Scientist: What is the target?

Colleague: It is 3-dehydroquinate dehydratase, an enzyme of the shikimate pathway. The site is a pocket framed by loops and helices, mixing aromatic side chains with arginines.

Scientist: The target sequence is MNNILVINGPNLNLLGKREPDIYGNITLENINQKIKLHFKNEDLKIDFFQSNEEGKIIDKIIESEKKYNAIVINPAAYSHYSIAILDAMRSINIPVVEVHLSNIYKREEYRKKSVTAEASLGVISGFGYYGYIMAIEFILNNLVRER

The starting binder, a nanobody numbered sequentially along its chain, is QVQLVESGGGLVQAGDSLRLSCAASGRTSDTVAAGWFRQALGKEREFVAVIFLEPGVTYYTDSVKGRFTISRDNAKNTVYLQMNSLKPEDTAVYYCARDLGIEYPDAKPGEDFDYWGQGTQVTVSS

Folding the sequences together gives this model.
Amino acid sequence: MNNILVINGPNLNLLGKREPDIYGNITLENINQKIKLHFKNEDLKIDFFQSNEEGKIIDKIIESEKKYNAIVINPAAYSHYSIAILDAMRSINIPVVEVHLSNIYKREEYRKKSVTAEASLGVISGFGYYGYIMAIEFILNNLVRER
Amino acid sequence: QVQLVESGGGLVQAGDSLRLSCAASGRTSDTVAAGWFRQALGKEREFVAVIFLEPGVTYYTDSVKGRFTISRDNAKNTVYLQMNSLKPEDTAVYYCARDLGIEYPDAKPGEDFDYWGQGTQVTVSS
Repeated sequence: MNNILVINGPNLNLLGKREPDIYGNITLENINQKIKLHFKNEDLKIDFFQSNEEGKIIDKIIESEKKYNAIVINPAAYSHYSIAILDAMRSINIPVVEVHLSNIYKREEYRKKSVTAEASLGVISGFGYYGYIMAIEFILNNLVRER
Repeated sequence: QVQLVESGGGLVQAGDSLRLSCAASGRTSDTVAAGWFRQALGKEREFVAVIFLEPGVTYYTDSVKGRFTISRDNAKNTVYLQMNSLKPEDTAVYYCARDLGIEYPDAKPGEDFDYWGQGTQVTVSS
């Protein structure tokens, strides 16, 4: 059995809950459910964690090394500036794949740079919730072998 | 929600300095960044500067680097734009904005900031 942790950063808990007539109504809970459903027949455990607090994300990254085979992280706003999360990602020996719901290269200049990408095995940007699925598929088929 | 009120605009001469303020009220704890944009007559609104509120990391458009400084006072929920060595090209309506950092799959240009002020006019005469 493989264990994968999905980490979501600040304000992703508001997805689908603020101005849904403008921004849509898909919630983070809906996304997590779609991910679980996609892998329902795999010998795979997927845990989900979301925090708005940089320190809690750091602690979760560090403690995950002994519990999980890989991390899929959407650092949200922290991707653009958090050296602390970057350093936490560098400190562990399991692979971390970075995901962004949007294509960050279409956004304002200050959002086009991901500081955390330097410690990521790879970055998936612009494919919505399916980016999480792509990350997990890659991990299962290329990084995590037999259980 | 968050309400933003700009102040400090006005008419000045080239070479002068001006300081804009943007006071935020409401549920400000969710916002991760604050920025300034400007719109000159007949042009599209353009990015000027942004500050990430917690760490104080800043970014500027090239035309204002070295002349403008964005800063914040988190205790007052206020963000400032210090504008030095003003040029006639800086003439515009200046808007402050706040970013929740929510990442939508269908992100569109200009949707990075969730809350906007009413704007304050800055006019720089030659």

How do they meet?

Colleague: The binder's CDR3 reaches into the pocket, while CDR2 lies against target H80, Y81 and Y110. All structures and binding changes here are model predictions, not observations.

Scientist: What does E103D in CDR3 do?

Colleague: It is predicted to bind better, and becomes the baseline. The shorter acid keeps hydrogen bonds to target N74 and S102, gives up one to H100, and gains a salt bridge with R107. Its reach seems to suit this polar recess.

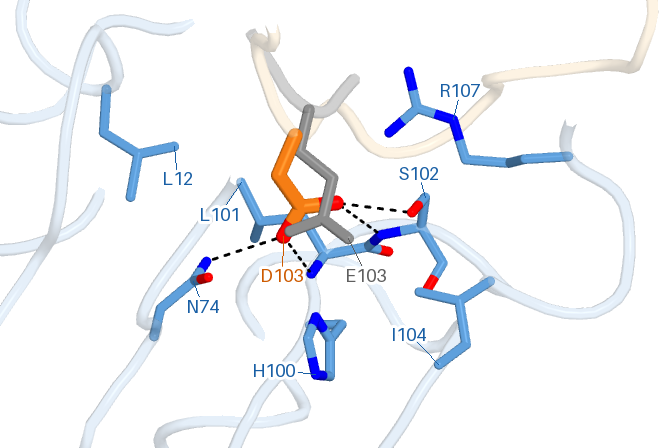
E103D near target N74, H100, S102 and R107, with the old side chain gray, the new one orange and target residues blue. These views use one predicted model apiece and draw its polar contacts as dashes; the discussion ignores those that don't recur across predictions.

Scientist: And F113Y, also in CDR3?

Colleague: This mutation is predicted to be harmless, with no real gain, so the baseline stays. The ring still touches target Y110 and adds a hydrogen bond to it, while binder D112 loses its packing against target E108.

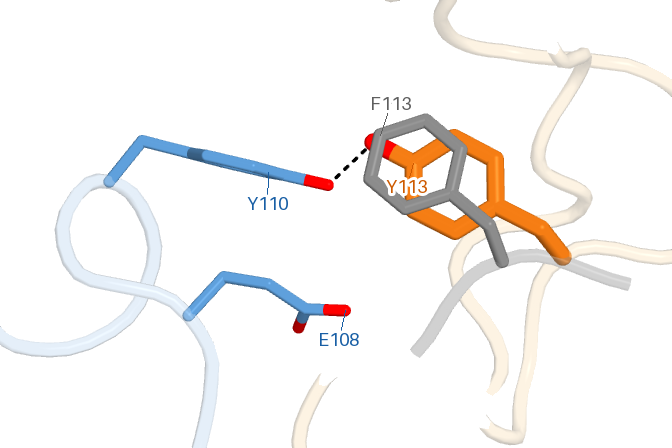
F113Y with target E108 and Y110.

Scientist: What about F113Y together with I102D?

Colleague: The pair is predicted to bind far worse. Binder I102 rests against target L14, L15 and Y23; aspartate trades those contacts for N11 and a salt bridge with R18. Since F113Y alone is neutral, the lost hydrophobic packing is the likely cost.

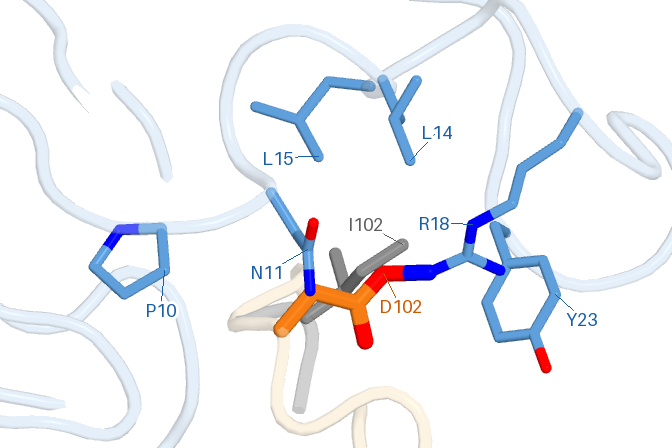
I102D among target N11, L14, L15, R18 and Y23.

Scientist: Suppose I102D comes with A34M in CDR1 and G101V in CDR3.

Colleague: That design is predicted to bind far better, and all three carry forward. Where glycine hardly reaches the target, valine meets N11 and Y23. The aspartate now sits against target A76 and A77, hydrogen-bonding to H80 and pairing with R111. Valine may take over the hydrophobic role while the acid finds a polar home. Binder M34 makes no lasting contact, though no mutation's share is isolated.

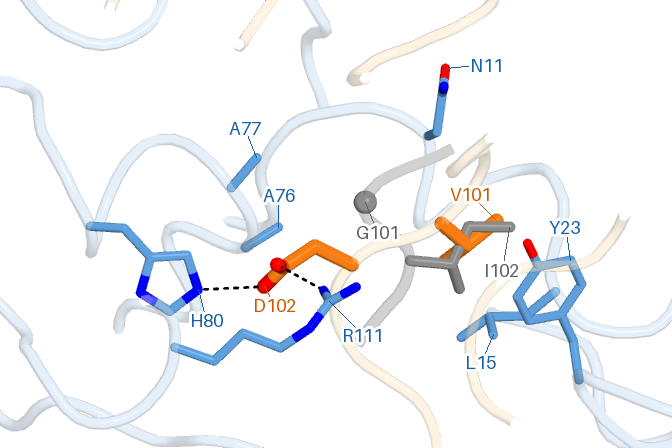
I102D and G101V with target N11, Y23, A76, A77, H80 and R111.

Scientist: How do F52S in CDR2 and P105V in CDR3 fare?

Colleague: They are predicted to be very harmful, and no reliable pose emerges. In the baseline, F52 contacts target A77, H80, Y81 and Y110, and P105 touches L101. Losing the ring or the proline's rigidity could each matter.

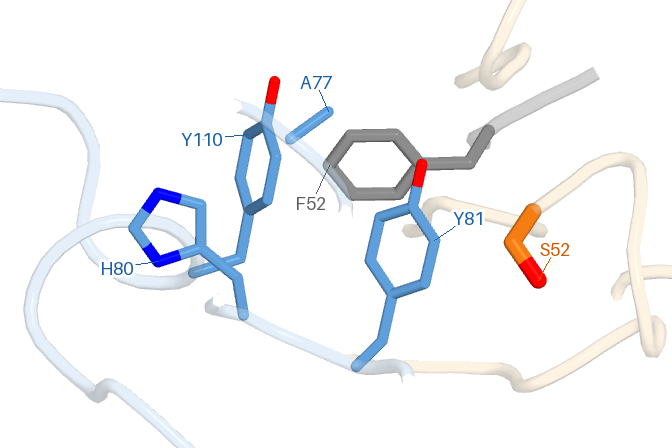
F52S with target A77, H80, Y81 and Y110.

Scientist: What happens with L100Q and D112L in CDR3?

Colleague: Binding is predicted to be much worse. Glutamine gains hydrogen bonds to target R18 and E19 but loses leucine's contact with Y23. Binder L112 still touches target R107 and R111, but cannot form the aspartate's salt bridges. Either loss may be responsible.

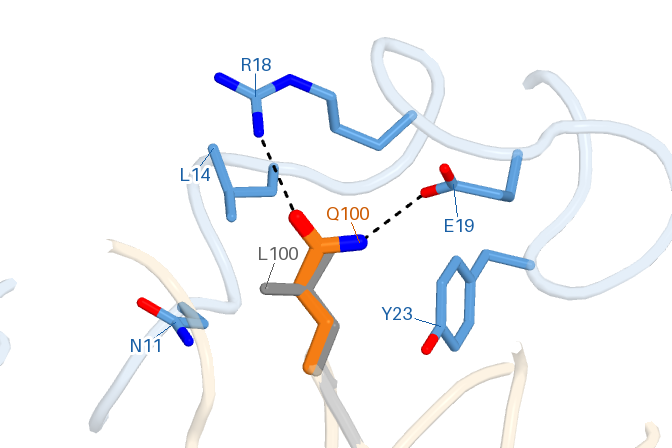
L100Q with target N11, L14, R18, E19 and Y23.

Scientist: And V57T in CDR2, with V101D and D102V?

Colleague: This trial is predicted to bind far worse, with no trustworthy pose. The baseline has binder V57 on target Y81, V101 on Y23 and D102 paired with R111. Swapping the CDR3 neighbours plausibly mismatches both with their surroundings, though threonine may contribute.

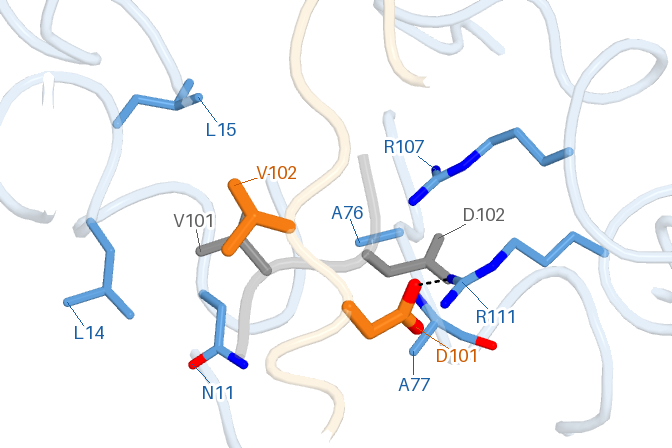
V101D and D102V with target N11, L14, L15, A76, A77, R107 and R111.

Scientist: What about D102L with D114E, both in CDR3?

Colleague: Together they are predicted to be strongly harmful. Leucine turns toward target L12, L15 and Y23, abandoning H80 and R111. Glutamate gains a salt bridge with target R18 but loses the hydrogen bond to Y23. The new contacts apparently fail to repay those losses.

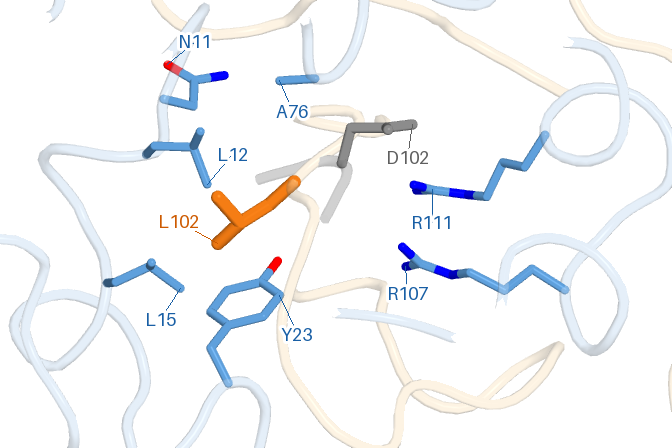
D102L with target L12, L15, Y23 and R111.

Scientist: How about F52Y, plus G110R and D114I in CDR3?

Colleague: The variant is predicted to bind much worse. Tyrosine keeps most of phenylalanine's contacts but loses target H80. Arginine adds a backbone hydrogen bond to target E108, and isoleucine forfeits the hydrogen bond to Y23. The blame cannot be divided.

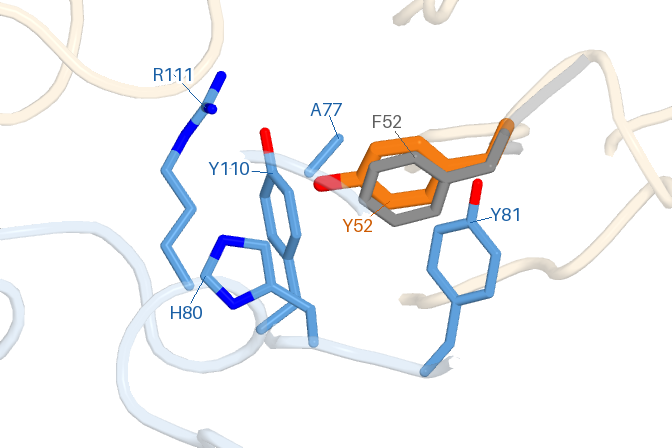
F52Y with target A77, H80, Y81 and Y110.

Scientist: What does P55V in CDR2 do alongside F113Y?

Colleague: The combination is predicted to be helpful, and is the new baseline. Valine rests on target Y81 as proline did, while binder E54 gains a hydrogen bond to target Y78, perhaps because the loop relaxes. Binder Y113 hydrogen-bonds to target Y110, which phenylalanine only grazed. F113Y was neutral on an earlier baseline, but its share here is unknown.

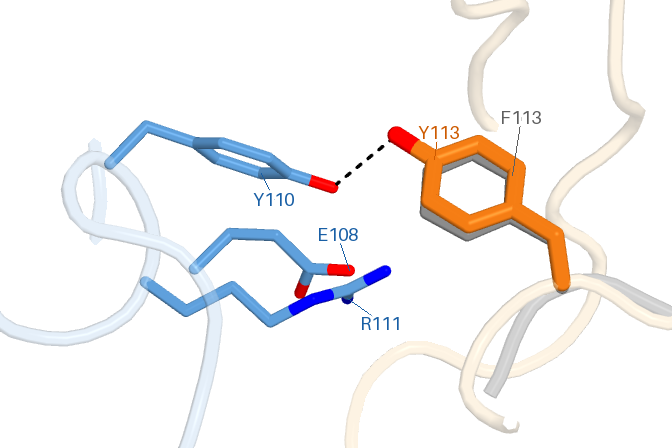
F113Y with target E108, Y110 and R111.

Scientist: And F52V, with V101I and Y115N in CDR3?

Colleague: That is predicted to bind far worse. Binder V52 keeps target Y81 but loses H80 and Y110. Isoleucine shifts from target N11 toward L14 and L15, and asparagine loses tyrosine's hold on E19. Removing two aromatic rings may be the cost.

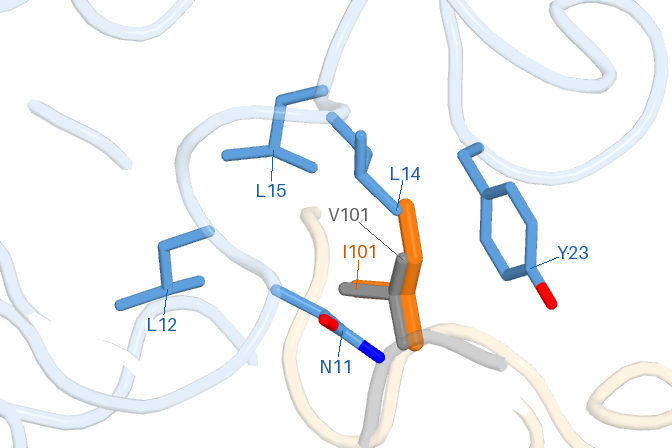
V101I with target N11, L14, L15 and Y23.

Scientist: What about D102T by itself?

Colleague: It is predicted to be very harmful. Threonine stays beside target A77 and makes backbone hydrogen bonds, but the H80 hydrogen bond and R111 salt bridge disappear. This suggests that, in this loop arrangement, polarity alone cannot replace the carboxylate.

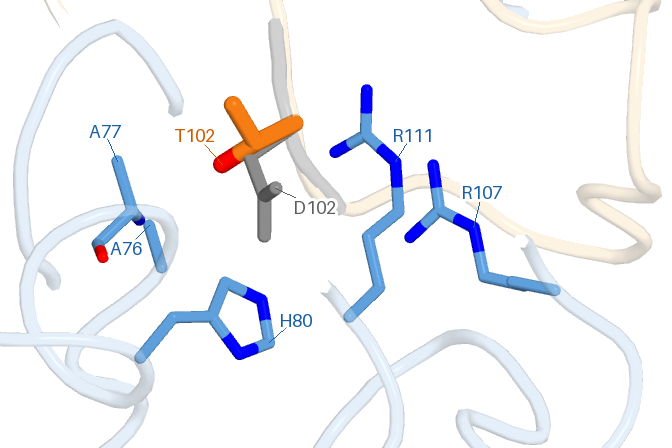
D102T with target A76, A77, H80, R107 and R111.

Scientist: How do D99A and Y104H in CDR3 compare?

Colleague: They are predicted to bind far worse than the baseline. Alanine removes a salt bridge with target R111. Histidine keeps tyrosine's contacts with target I22 and Y23 and adds a hydrogen bond to the I22 backbone, so the missing charge is the likelier explanation.

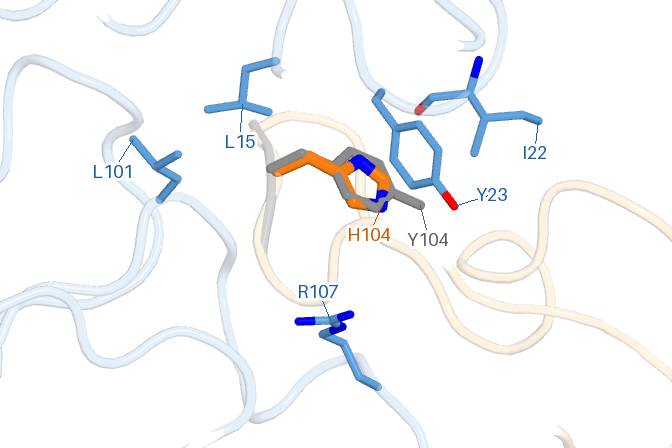
Y104H with target I22 and Y23.

Scientist: And V50S with V57Y in CDR2?

Colleague: Much worse binding is predicted. The two positions still touch target Y110 and Y81 respectively, so the contacts do not explain the drop.

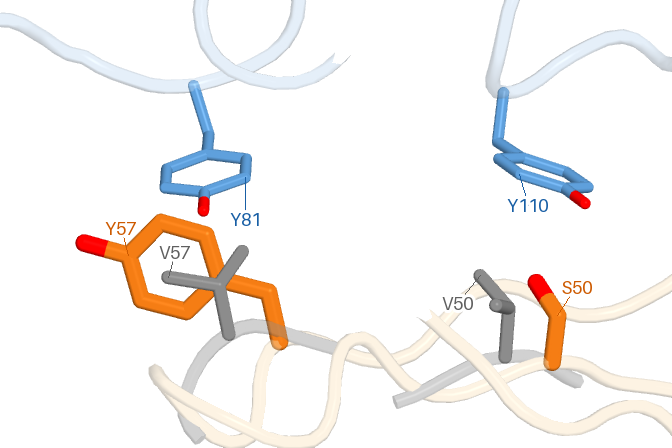
V50S and V57Y with target Y81 and Y110.

Scientist: What do D99P and E111Q do in CDR3?

Colleague: The pair is predicted to be strongly harmful. Proline loses the salt bridge with target R111, as alanine did, and may also distort the loop. Binder position 111 only brushes target I22 with either side chain.

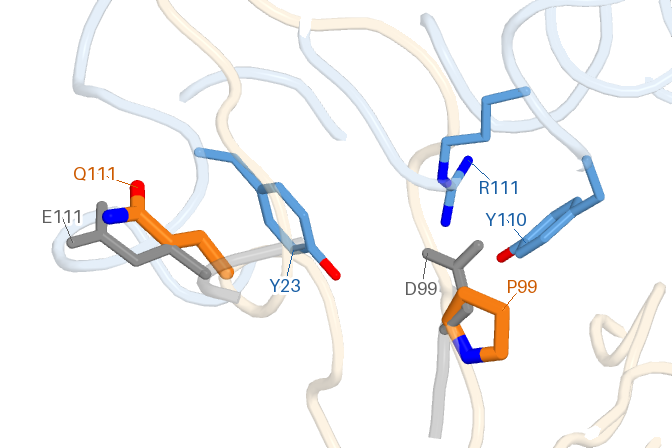
D99P and E111Q with target Y23, Y110 and R111.

Scientist: What about A107Q and Y113D in CDR3?

Colleague: This design is predicted to bind far worse, and its pose is uncertain. In the baseline, binder A107 lies against target R107, and Y113 hydrogen-bonds to target Y110. Crowding from glutamine or loss of the ring could be responsible.

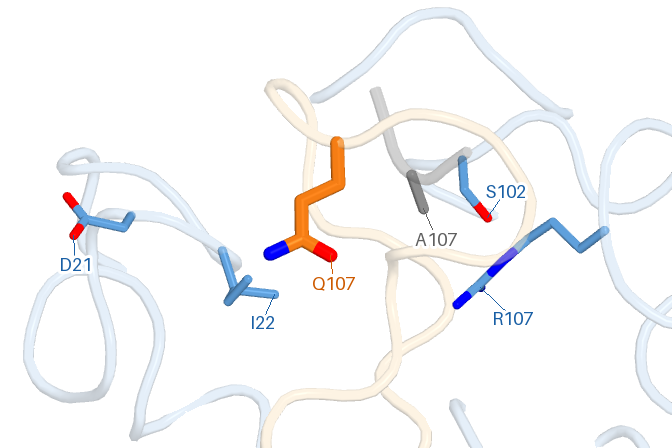
A107Q laid onto the earlier design's pose, with target D21, I22, S102 and R107.

Scientist: Which design is best overall?

Colleague: The one with A34M, P55V, G101V, I102D, E103D and F113Y. It is predicted to bind far better than the start, with a confidently modelled interface. Its sequence is QVQLVESGGGLVQAGDSLRLSCAASGRTSDTVAMGWFRQALGKEREFVAVIFLEVGVTYYTDSVKGRFTISRDNAKNTVYLQMNSLKPEDTAVYYCARDLVDDYPDAKPGEDYDYWGQGTQVTVSS

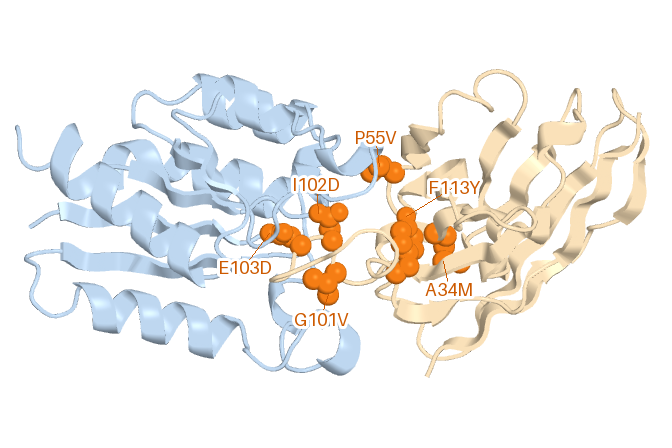
The final complex, with the target pale blue, the binder pale orange and side chains that differ from the start as orange spheres.

Scientist: So what does this target want?

Colleague: The predictions favor aspartates in CDR3: binder D103 by target N74 and S102, and D102 by H80 and R111, both supported by single mutations. D99 and D112 seem to help satisfy the target's arginines. Binder L100, V101 and Y104 supply hydrophobic contact around target Y23, while F52 and the CDR2 valines cover the patch around Y81 and Y110.

The predictions disfavor removing those acids, replacing F52, or placing aspartate at 102 with the starting A34 and G101 still present. Most of that evidence comes from combined mutations, so it is firmer about the pattern than about any one residue.